# Side-chain replacements in a minibinder against an ArsR family regulator

The target is a DNA-binding transcriptional ArsR family regulator from Microbacteriaceae.

Target sequence: MSPQTAARADLFSAIADPRRRRILELLRSADRTVGELTADLGIAQPSVSQHLRLLADLGLVASTRRGTSSVYRLTPEPLATVRDWVDAQSRPSQ

Starting binder sequence: SKKLSKEDAEFNAELYFLSFVLIVYKHGGGISAEYLREVIKAYKKGDVKKLEKLKKKKEKELKKVNKKAGDEFKEFVKTFLKYLKEANQ

The predicted pose of the binder on its target:
């Protein structure tokens, strides 16, 4: 499997998870700390951090330091790859 | 109270639409290309009523094959349609 194919498959599984979708929604509206995301998601902070690491590895979020915390922001550009794949599925000759 | 901007609602609607297609594709067990094309066409037109009809049809089919997938689809499409309605306002 080529690196590009593996990355696209990872983007697909990333946005299929409802908790990761919620993270992206929250970051669309404002940059947020891990603590702020944890408060909204209602799951353990280590799990939130694991989701954020996965999203960051895929380029869907980026972080900067603010004191002892990291502030995350949305970097939505990789979603174009998913959008292109979906558009291809709408055509009769796959 | 925080209301989403039109741009934020459009982003959220698209995020959920892309996930909708992927969830149907992954769990569909032979999902027809025609169903996917109908969903994509209705989304591009902003046709919420058509999407609600397509949701009901697919929800029933998914629950017969995989109850968890059907339940996830139901909750997902509820949120998707909420954002799409906000984006159209």
């Amino acid at each position: 499997m080529s690196p590009q194919t593996a990355a696209r498959a990872d983007l697909f599984s990333a946005i299929a998870d409802p908790r990761r979708r919620r993270i992206l929604e929250l970051l669309r509206s404002a940059d947020r700390t891990v603590g702020e995301l944890t408060a909204d998601l209602g799951i353990a902070q280590p799990s939130v951090s694991q989701h954020l690491r996965l999203l960051a590895d895929l380029g869907l979020v980026a972080s900067t330091r603010r004191g002892t915390s990291s502030v995350y922001r949305l970097t939505p550009e990789p979603l174009a790859t998913v959008r292109d794949w979906v558009d291809a599925q709408s055509r009769p000759s796959q | 109270s925080k209301k989403l901007s039109k741009e934020d609602a459009e982003f959220n609607a698209e995020l959920y639409f892309l996930s909708f297609v992927l969830i149907v594709y992954k769990h569909g067990g032979g999902i027809s290309a025609e169903y996917l094309r109908e969903v994509i066409k209705a989304y591009k037109k902003g046709d919420v009523k058509k999407l609600e009809k397509l949701k009901k049809k697919k929800e029933k089919e998914l629950k017969k094959v995989n109850k968890k997938a059907g339940d996830e689809f139901k909750e997902f499409v509820k949120t998707f349609l909420k954002y799409l309605k906000e984006a159209n306002q």

All structures and binding effects described here are computed predictions, not experimental measurements.

## Trial 1: Leu18Trp

Leu18Trp sharply decreases predicted affinity relative to the starting design, which remains the parent. Leu18, in the binder's first helix, lies against target Val82, Arg83 and Val86. The tryptophan variant cannot be placed reliably on the target, so its contacts are unknown, but the indole is probably too bulky for this spot.

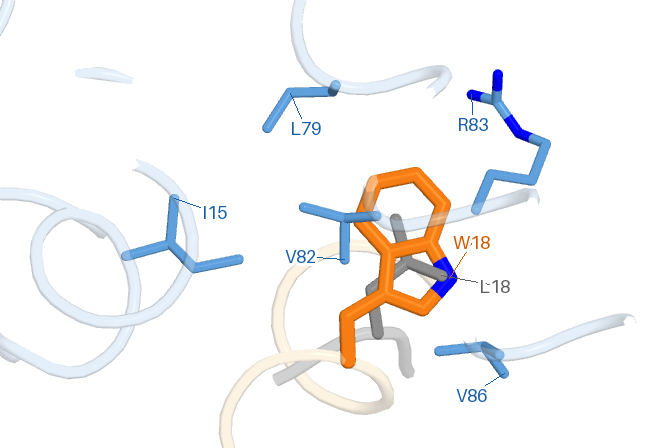
Leu18Trp near target Ile15, Val82, Arg83 and Val86, with the old side chain in gray, the new one in orange and target residues in blue. Here and below, any dashes link polar atoms that lie close in one sampled model; the text follows the consensus of the predictions, so the two can differ.

## Trial 2: Glu14Ala, Tyr25Leu and Arg37Tyr

Together, Glu14Ala, Tyr25Leu and Arg37Tyr are predicted to impair binding severely and are dropped. In the parent, Glu14 forms a salt bridge with target Arg83, Tyr25 rests against target Trp85, and Arg37 in helix 2 meets target Ser90 and Pro92. No dependable binding mode emerges for the variant. Alanine cannot keep the salt bridge, but any of the three replacements could be responsible.

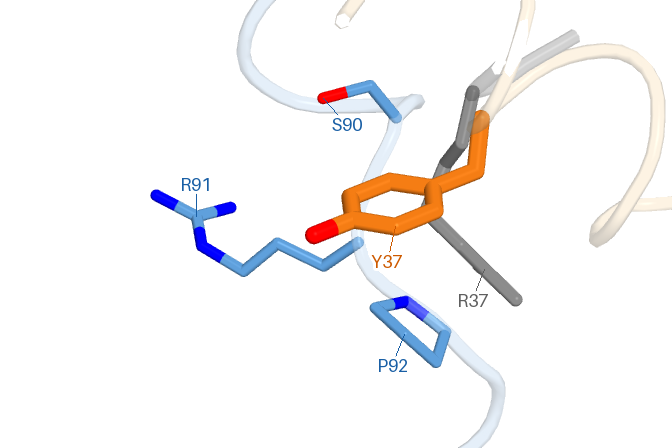
Arg37Tyr beside target Ser90, Arg91 and Pro92.

## Trial 3: Leu18Phe, Ile40Asn and Phe76Trp

The combination of Leu18Phe, Ile40Asn and Phe76Trp is predicted to be neutral, so the parent stays. Phe18 keeps the leucine's partners and also reaches target Ile15. Asn40 stays against target Val86 and Ser90 while adding hydrogen bonds to Asp87 and Ser90, and binder Lys44 pairs with that same Asp87.

On the other hand, Trp76 in helix 4 only grazes target Arg21, where phenylalanine sat snugly, and binder Val21, Tyr25 and Arg37 lose touch with target Val86, Trp85 and Pro92, respectively. Gains and losses may cancel.

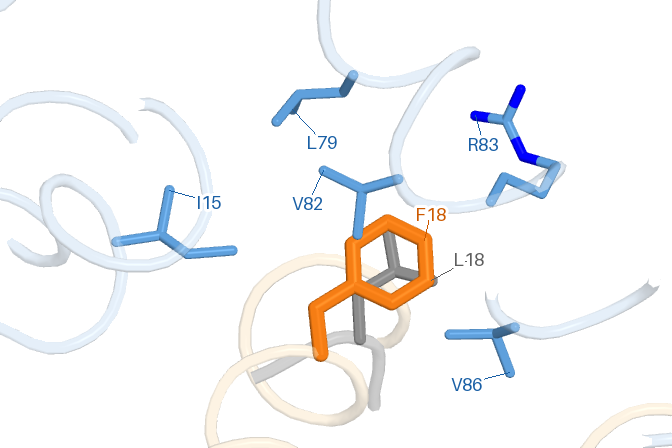
Leu18Phe among target Ile15, Leu79, Val82, Arg83 and Val86.

## Trial 4: Phe11Leu, Leu15Trp, Phe76Glu and Tyr83Lys

Predicted affinity is far lower with Phe11Leu, Leu15Trp, Phe76Glu and Tyr83Lys, and none is kept. The parent's Phe11 covers target Arg28, Leu74 and Leu79, while its Leu15 nestles against target Ile15, Arg21 and Leu24. From helix 4, Phe76 leans on target Arg21 and Tyr83 hydrogen-bonds to target Glu25. The variant's placement is too uncertain to read, although reshaping this much hydrophobic surface at once could easily spoil the fit.

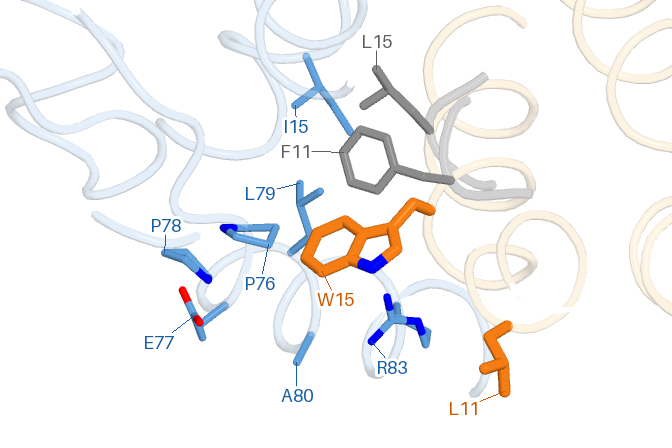
Leu15Trp and Phe11Leu overlaid on the parent's pose, near target Ile15, Pro76, Leu79 and Arg83.

## Trial 5: Tyr16Met

Tyr16Met is predicted to be deleterious and is not carried forward. Binder Tyr16 lies along target Arg21 and Glu25 and hydrogen-bonds to the latter. Methionine retains only the Arg21 contact. The likely cost is the missing phenol, which offers both a flat face for the arginine and a donor for the carboxylate.

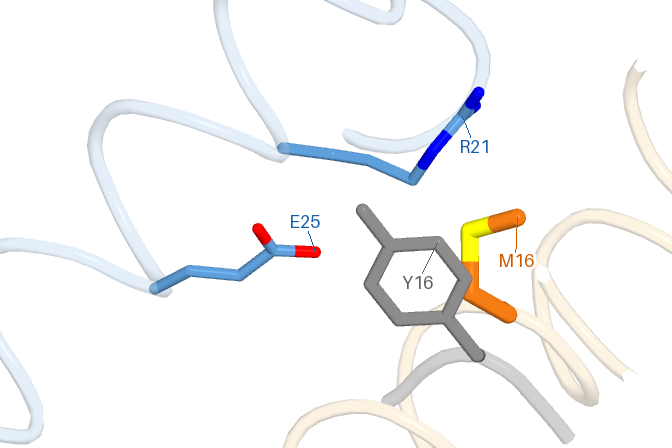
Tyr16Met next to target Arg21 and Glu25.

## Trial 6: Asp8Glu

Asp8Glu increases predicted affinity, and this variant becomes the parent. Near the start of helix 1, Asp8 makes a salt bridge with target Arg28, whereas the longer Glu8 gives that up and touches target Ser29. Binder Phe11 now reaches target Leu24, and binder Lys44 pairs with target Asp87. Binder Tyr16, Ser19 and Arg37 lose some packing against target Glu25, Arg21 and Pro92, respectively.

The benefit may come from this small reseating, or from glutamate's greater helix propensity. The original salt bridge appears dispensable.

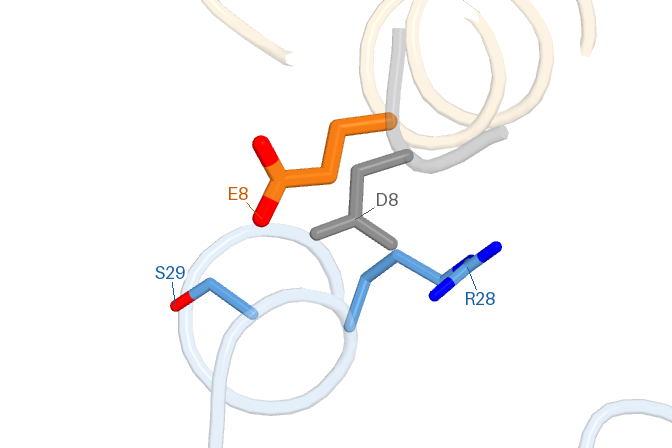
Asp8Glu with target Arg28 and Ser29.

## Trial 7: Tyr25Lys

With Tyr25Lys, predicted affinity is essentially unchanged, and the parent is retained. The binder's tyrosine lies against target Trp85, which lysine merely brushes. That aromatic pairing seems to contribute little.

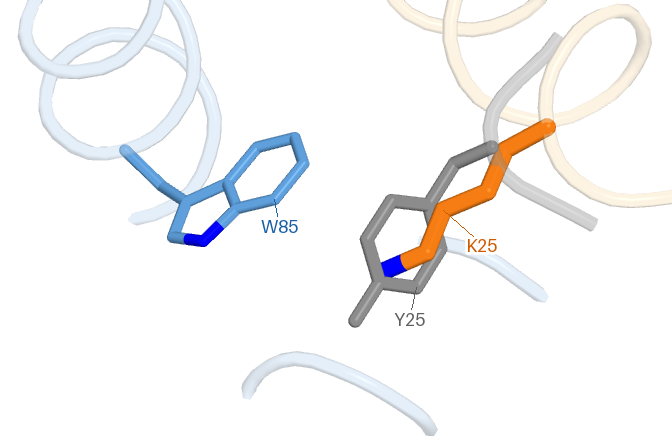
Tyr25Lys beside target Trp85.

## Trial 8: Tyr16Ile, Arg37Asp and Tyr83Phe

The variant carrying Tyr16Ile, Arg37Asp and Tyr83Phe ranks much lower in predicted binding and is discarded. In the parent, Tyr16 contacts target Arg21, Arg37 contacts target Ser90, and Tyr83 hydrogen-bonds to target Glu25. The variant has no trustworthy docked structure. Removing both tyrosine hydroxyls near Glu25 is a plausible cause, but the charge reversal at binder position 37 may also matter.

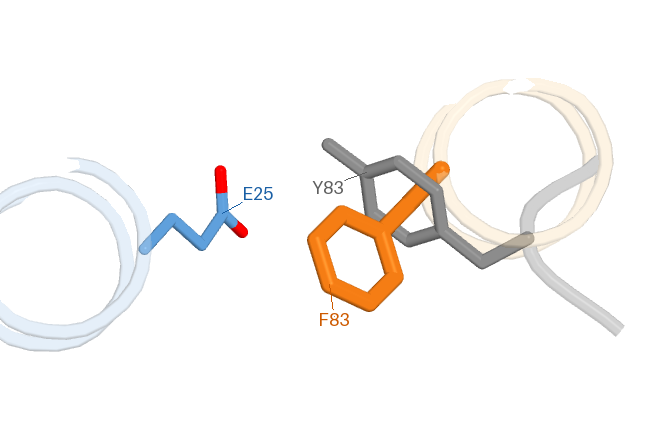
Tyr83Phe superimposed on the parent's pose, with target Glu25.

## Trial 9: Leu22Met

Leu22Met is predicted to be neutral and is not adopted. Both side chains reach from helix 1 to target Phe12. They are similar in size and hydrophobicity, and the aromatic ring apparently accepts either.

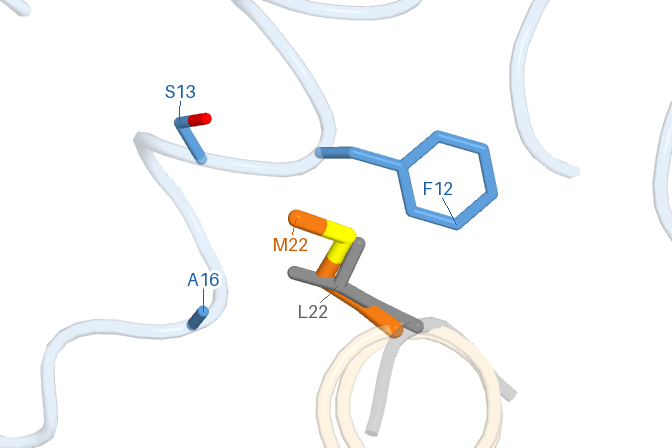
Leu22Met near target Phe12, Ser13 and Ala16.

## Trial 10: Leu18Ala

Leu18Ala causes a large decrease in predicted affinity, leaving the parent in place. The binder's leucine sits against target Val82 and Val86, and with alanine the complex is no longer modelled with confidence. A methyl group probably leaves this hydrophobic site underfilled. Given the tryptophan and phenylalanine trials, the position seems to need intermediate bulk.

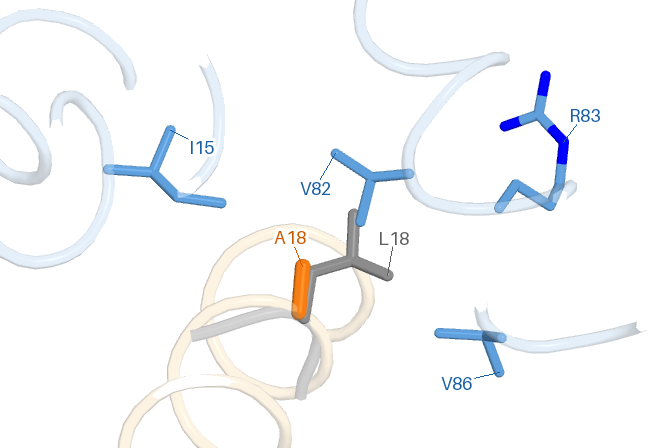
Leu18Ala facing target Ile15, Val82, Arg83 and Val86.

## Trial 11: Lys26Glu

Lys26Glu is predicted to improve binding and gives the new parent. Neither side chain at this helix 1 position has a persistent contact with the target. Elsewhere, binder Arg37 gains a hydrogen bond to the backbone of target Arg91 and settles against Pro92. The effect is presumably indirect, perhaps because a less positive binder suits this arginine-rich target.

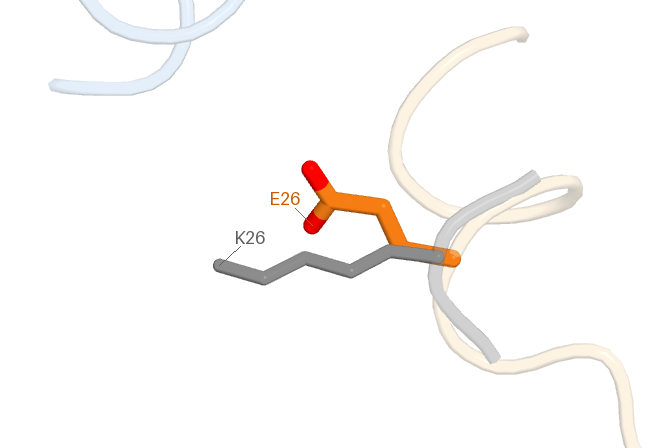
Lys26Glu, with no target residue close enough to draw.

## Trial 12: Val65Ile

Val65Ile leaves predicted affinity about where it was, so the parent keeps valine. The position is in helix 3, and neither residue engages the target. Binder Arg37 loses its hydrogen bond to the backbone of target Arg91, which suggests that this bond carries little weight.

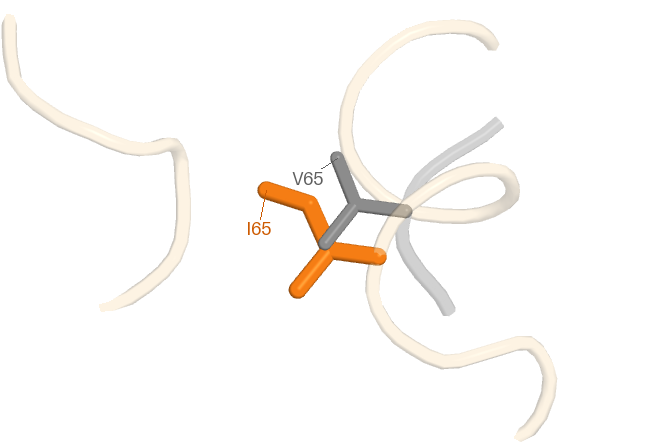
Val65Ile, with no target residue in drawing range.

## Trial 13: Glu7Asp, Phe17His, Leu22Ala and Tyr25Lys

Predicted affinity is higher with Glu7Asp, Phe17His, Leu22Ala and Tyr25Lys, and all four pass into the parent. Binder position 7 skims target Arg28 before and after. His17 and Lys25 touch target Val86 and Trp85 more lightly than the aromatics they replace, while Ala22 still meets target Phe12. Binder Leu18 regains target Arg83 and binder Ile23 reaches target Ala16, although binder Arg37 lets go of target Arg91 and Pro92.

Smaller side chains may let helix 1 settle closer. No single replacement can be credited, and Tyr25Lys alone was predicted to be neutral in an earlier parent.

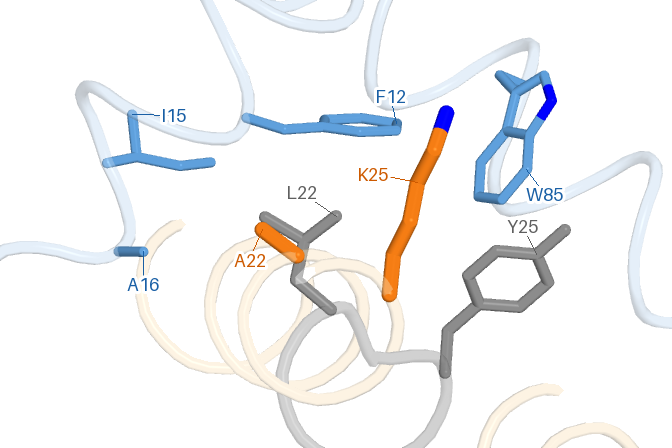
Leu22Ala and Tyr25Lys with target Phe12, Ile15, Ala16 and Trp85.

## Trial 14: Asp7Glu, Lys55Leu and Val65Ile

Combining Asp7Glu, Lys55Leu and Val65Ile increases predicted affinity, making this variant the parent. The restored Glu7 still only skims target Arg28, and positions 55 and 65 in helix 3 stay clear of the interface. Binder Ser19 actually loses its hydrogen bond to the backbone of target Ile15. The contacts do not explain the gain. A more stable binder fold is one possibility, though Val65Ile alone made no apparent difference earlier.

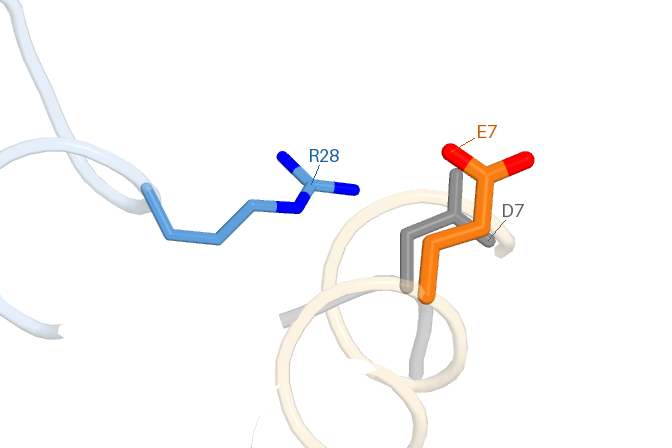
Asp7Glu near target Arg28.

## Trial 15: Ser19Asp

Ser19Asp is predicted to impair binding, so serine stays. The binder's Ser19 fits against target Ile15, whereas aspartate shifts to target Ala16 and forms a salt bridge with target Arg21. Binder Val21 and Lys25 gain contact with target Val86 and Trp85. However, binder Leu15 loses target Ile15, binder Ile23 loses target Ala16, and the hydrogen bond from binder Tyr16 to target Glu25 disappears. The new ion pair probably cannot repay the cost of placing a charge beside hydrophobic residues and disturbing its neighbors.

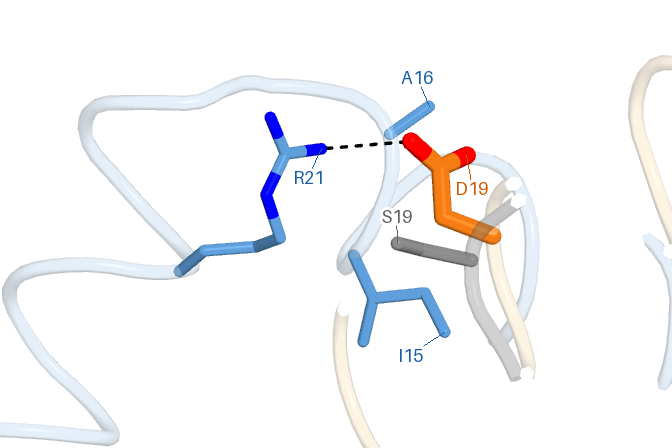
Ser19Asp among target Ile15, Ala16 and Arg21.

## Trial 16: Leu4Met, Phe11Tyr, Leu15Met and Tyr16Phe

As a set, Leu4Met, Phe11Tyr, Leu15Met and Tyr16Phe are predicted to be strongly deleterious, and the parent is unchanged. Binder position 4 is off the interface either way. Tyr11 trades target Leu24 for Pro76, Met15 trades target Arg21 for Leu79, and Phe16 loses both target Arg21 and the hydrogen bond to Glu25.

Binder Leu18 also moves from target Arg83 and Val86 toward target Leu11 and Phe12. Helix 1 seems to slip out of position, though the responsible replacement cannot be singled out.

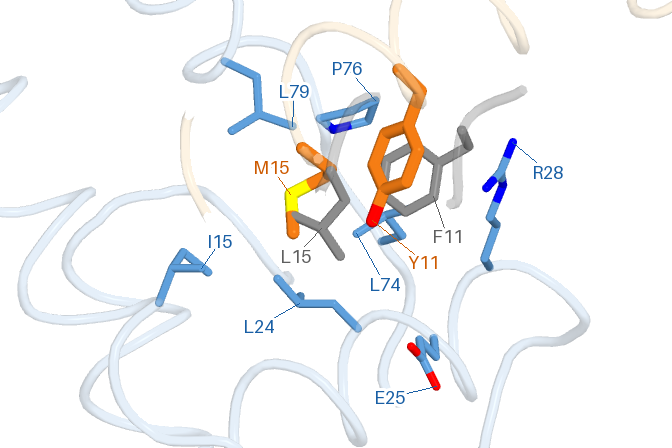
Phe11Tyr and Leu15Met with target Ile15, Leu24, Arg28, Leu74, Pro76 and Leu79.

## Trial 17: Asn12Arg, Tyr16Leu, His17Phe and Glu26Met

Predicted affinity decreases with Asn12Arg, Tyr16Leu, His17Phe and Glu26Met, so these are left behind. Binder Asn12 already touches target Glu25, and arginine adds a salt bridge there but brings positive charge close to target Arg22. Leu16 keeps target Arg21 without the hydrogen bond to Glu25. Binder positions 17 and 26 behave much as before, meeting target Val86 and grazing Ala16, respectively.

Binder Glu8, Phe11 and Glu14 also lose packing against target Ser29, Leu79 and Arg83, respectively. Repulsion and the loss of Tyr16 could both contribute.

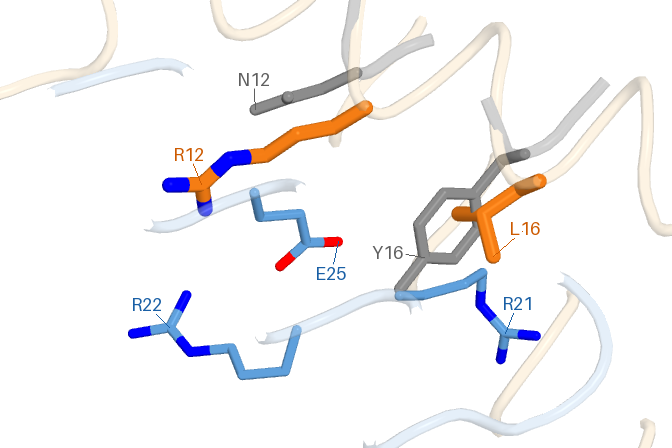
Asn12Arg and Tyr16Leu beside target Arg21, Arg22 and Glu25.

## Trial 18: Phe11Trp, Glu14Lys and Tyr83Met

The variant with Phe11Trp, Glu14Lys and Tyr83Met ranks lower in predicted binding and does not displace the parent. Trp11 keeps target Leu24, Arg28 and Leu74 but misses Leu79. Lys14 forfeits the salt bridge to target Arg83, and Met83 loses the tyrosine's hydrogen bond and packing with target Glu25. Each replacement removes an interaction, so the cost may be shared.

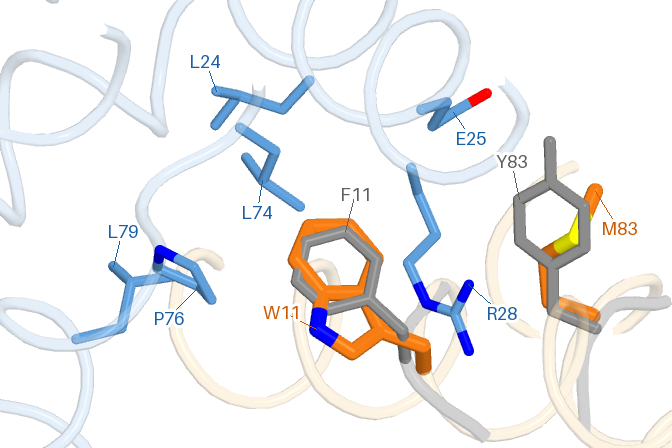
Phe11Trp and Tyr83Met with target Leu24, Glu25, Arg28, Leu74 and Leu79.

## The resulting design and the target's preferences

The best design overall comes from trial 14. It carries Asp8Glu, Phe17His, Leu22Ala, Tyr25Lys, Lys26Glu, Lys55Leu and Val65Ile, with a confidently modelled interface and far higher predicted affinity than the start.

Final binder sequence: SKKLSKEEAEFNAELYHLSFVAIVKEHGGGISAEYLREVIKAYKKGDVKKLEKLLKKKEKELKKINKKAGDEFKEFVKTFLKYLKEANQ

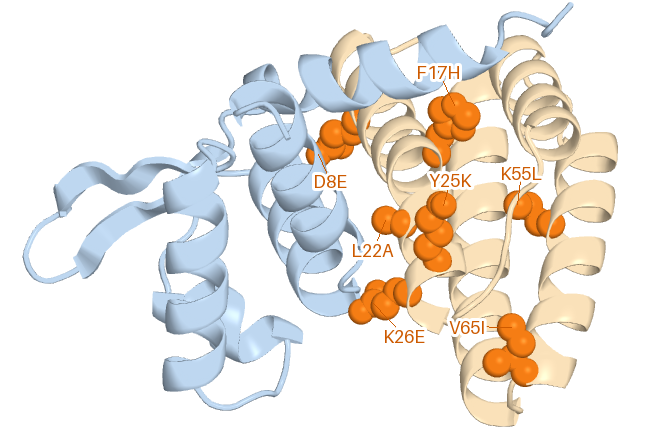
The final complex, with the target in pale blue, the binder in pale orange and side chains that differ from the start as orange spheres.

The predictions favor a hydrophobic stripe on binder helix 1. Phe11 covers target Leu24, Arg28, Leu74 and Leu79, Leu15 meets target Ile15, Arg21 and Leu24, and Leu18 sits against target Val82, Arg83 and Val86. The evidence is clearest at position 18, where leucine suits, phenylalanine is tolerated in one combination, and alanine and tryptophan fare very poorly. Positions 11 and 15 were only changed in groups, all unfavorable.

Around that stripe, the predictions favor Tyr16 and Tyr83 as hydrogen-bond donors to target Glu25, and Glu14 opposite target Arg83. Of these, only Tyr16 was tested alone. Binder Phe76 adds contact with target Arg21, while Ile40 and Lys44 in helix 2 meet target Val86 and Asp87, respectively. Glutamate is preferred at binder positions 8 and 26, and positions 22 and 25 need no large hydrophobic group.

The predictions argue against losing Tyr16, moving far from leucine's size at position 18, or replacing the small, neutral Ser19 with aspartate. Above all, they disfavor adding a salt bridge at the expense of the surrounding packing and hydrogen bonds.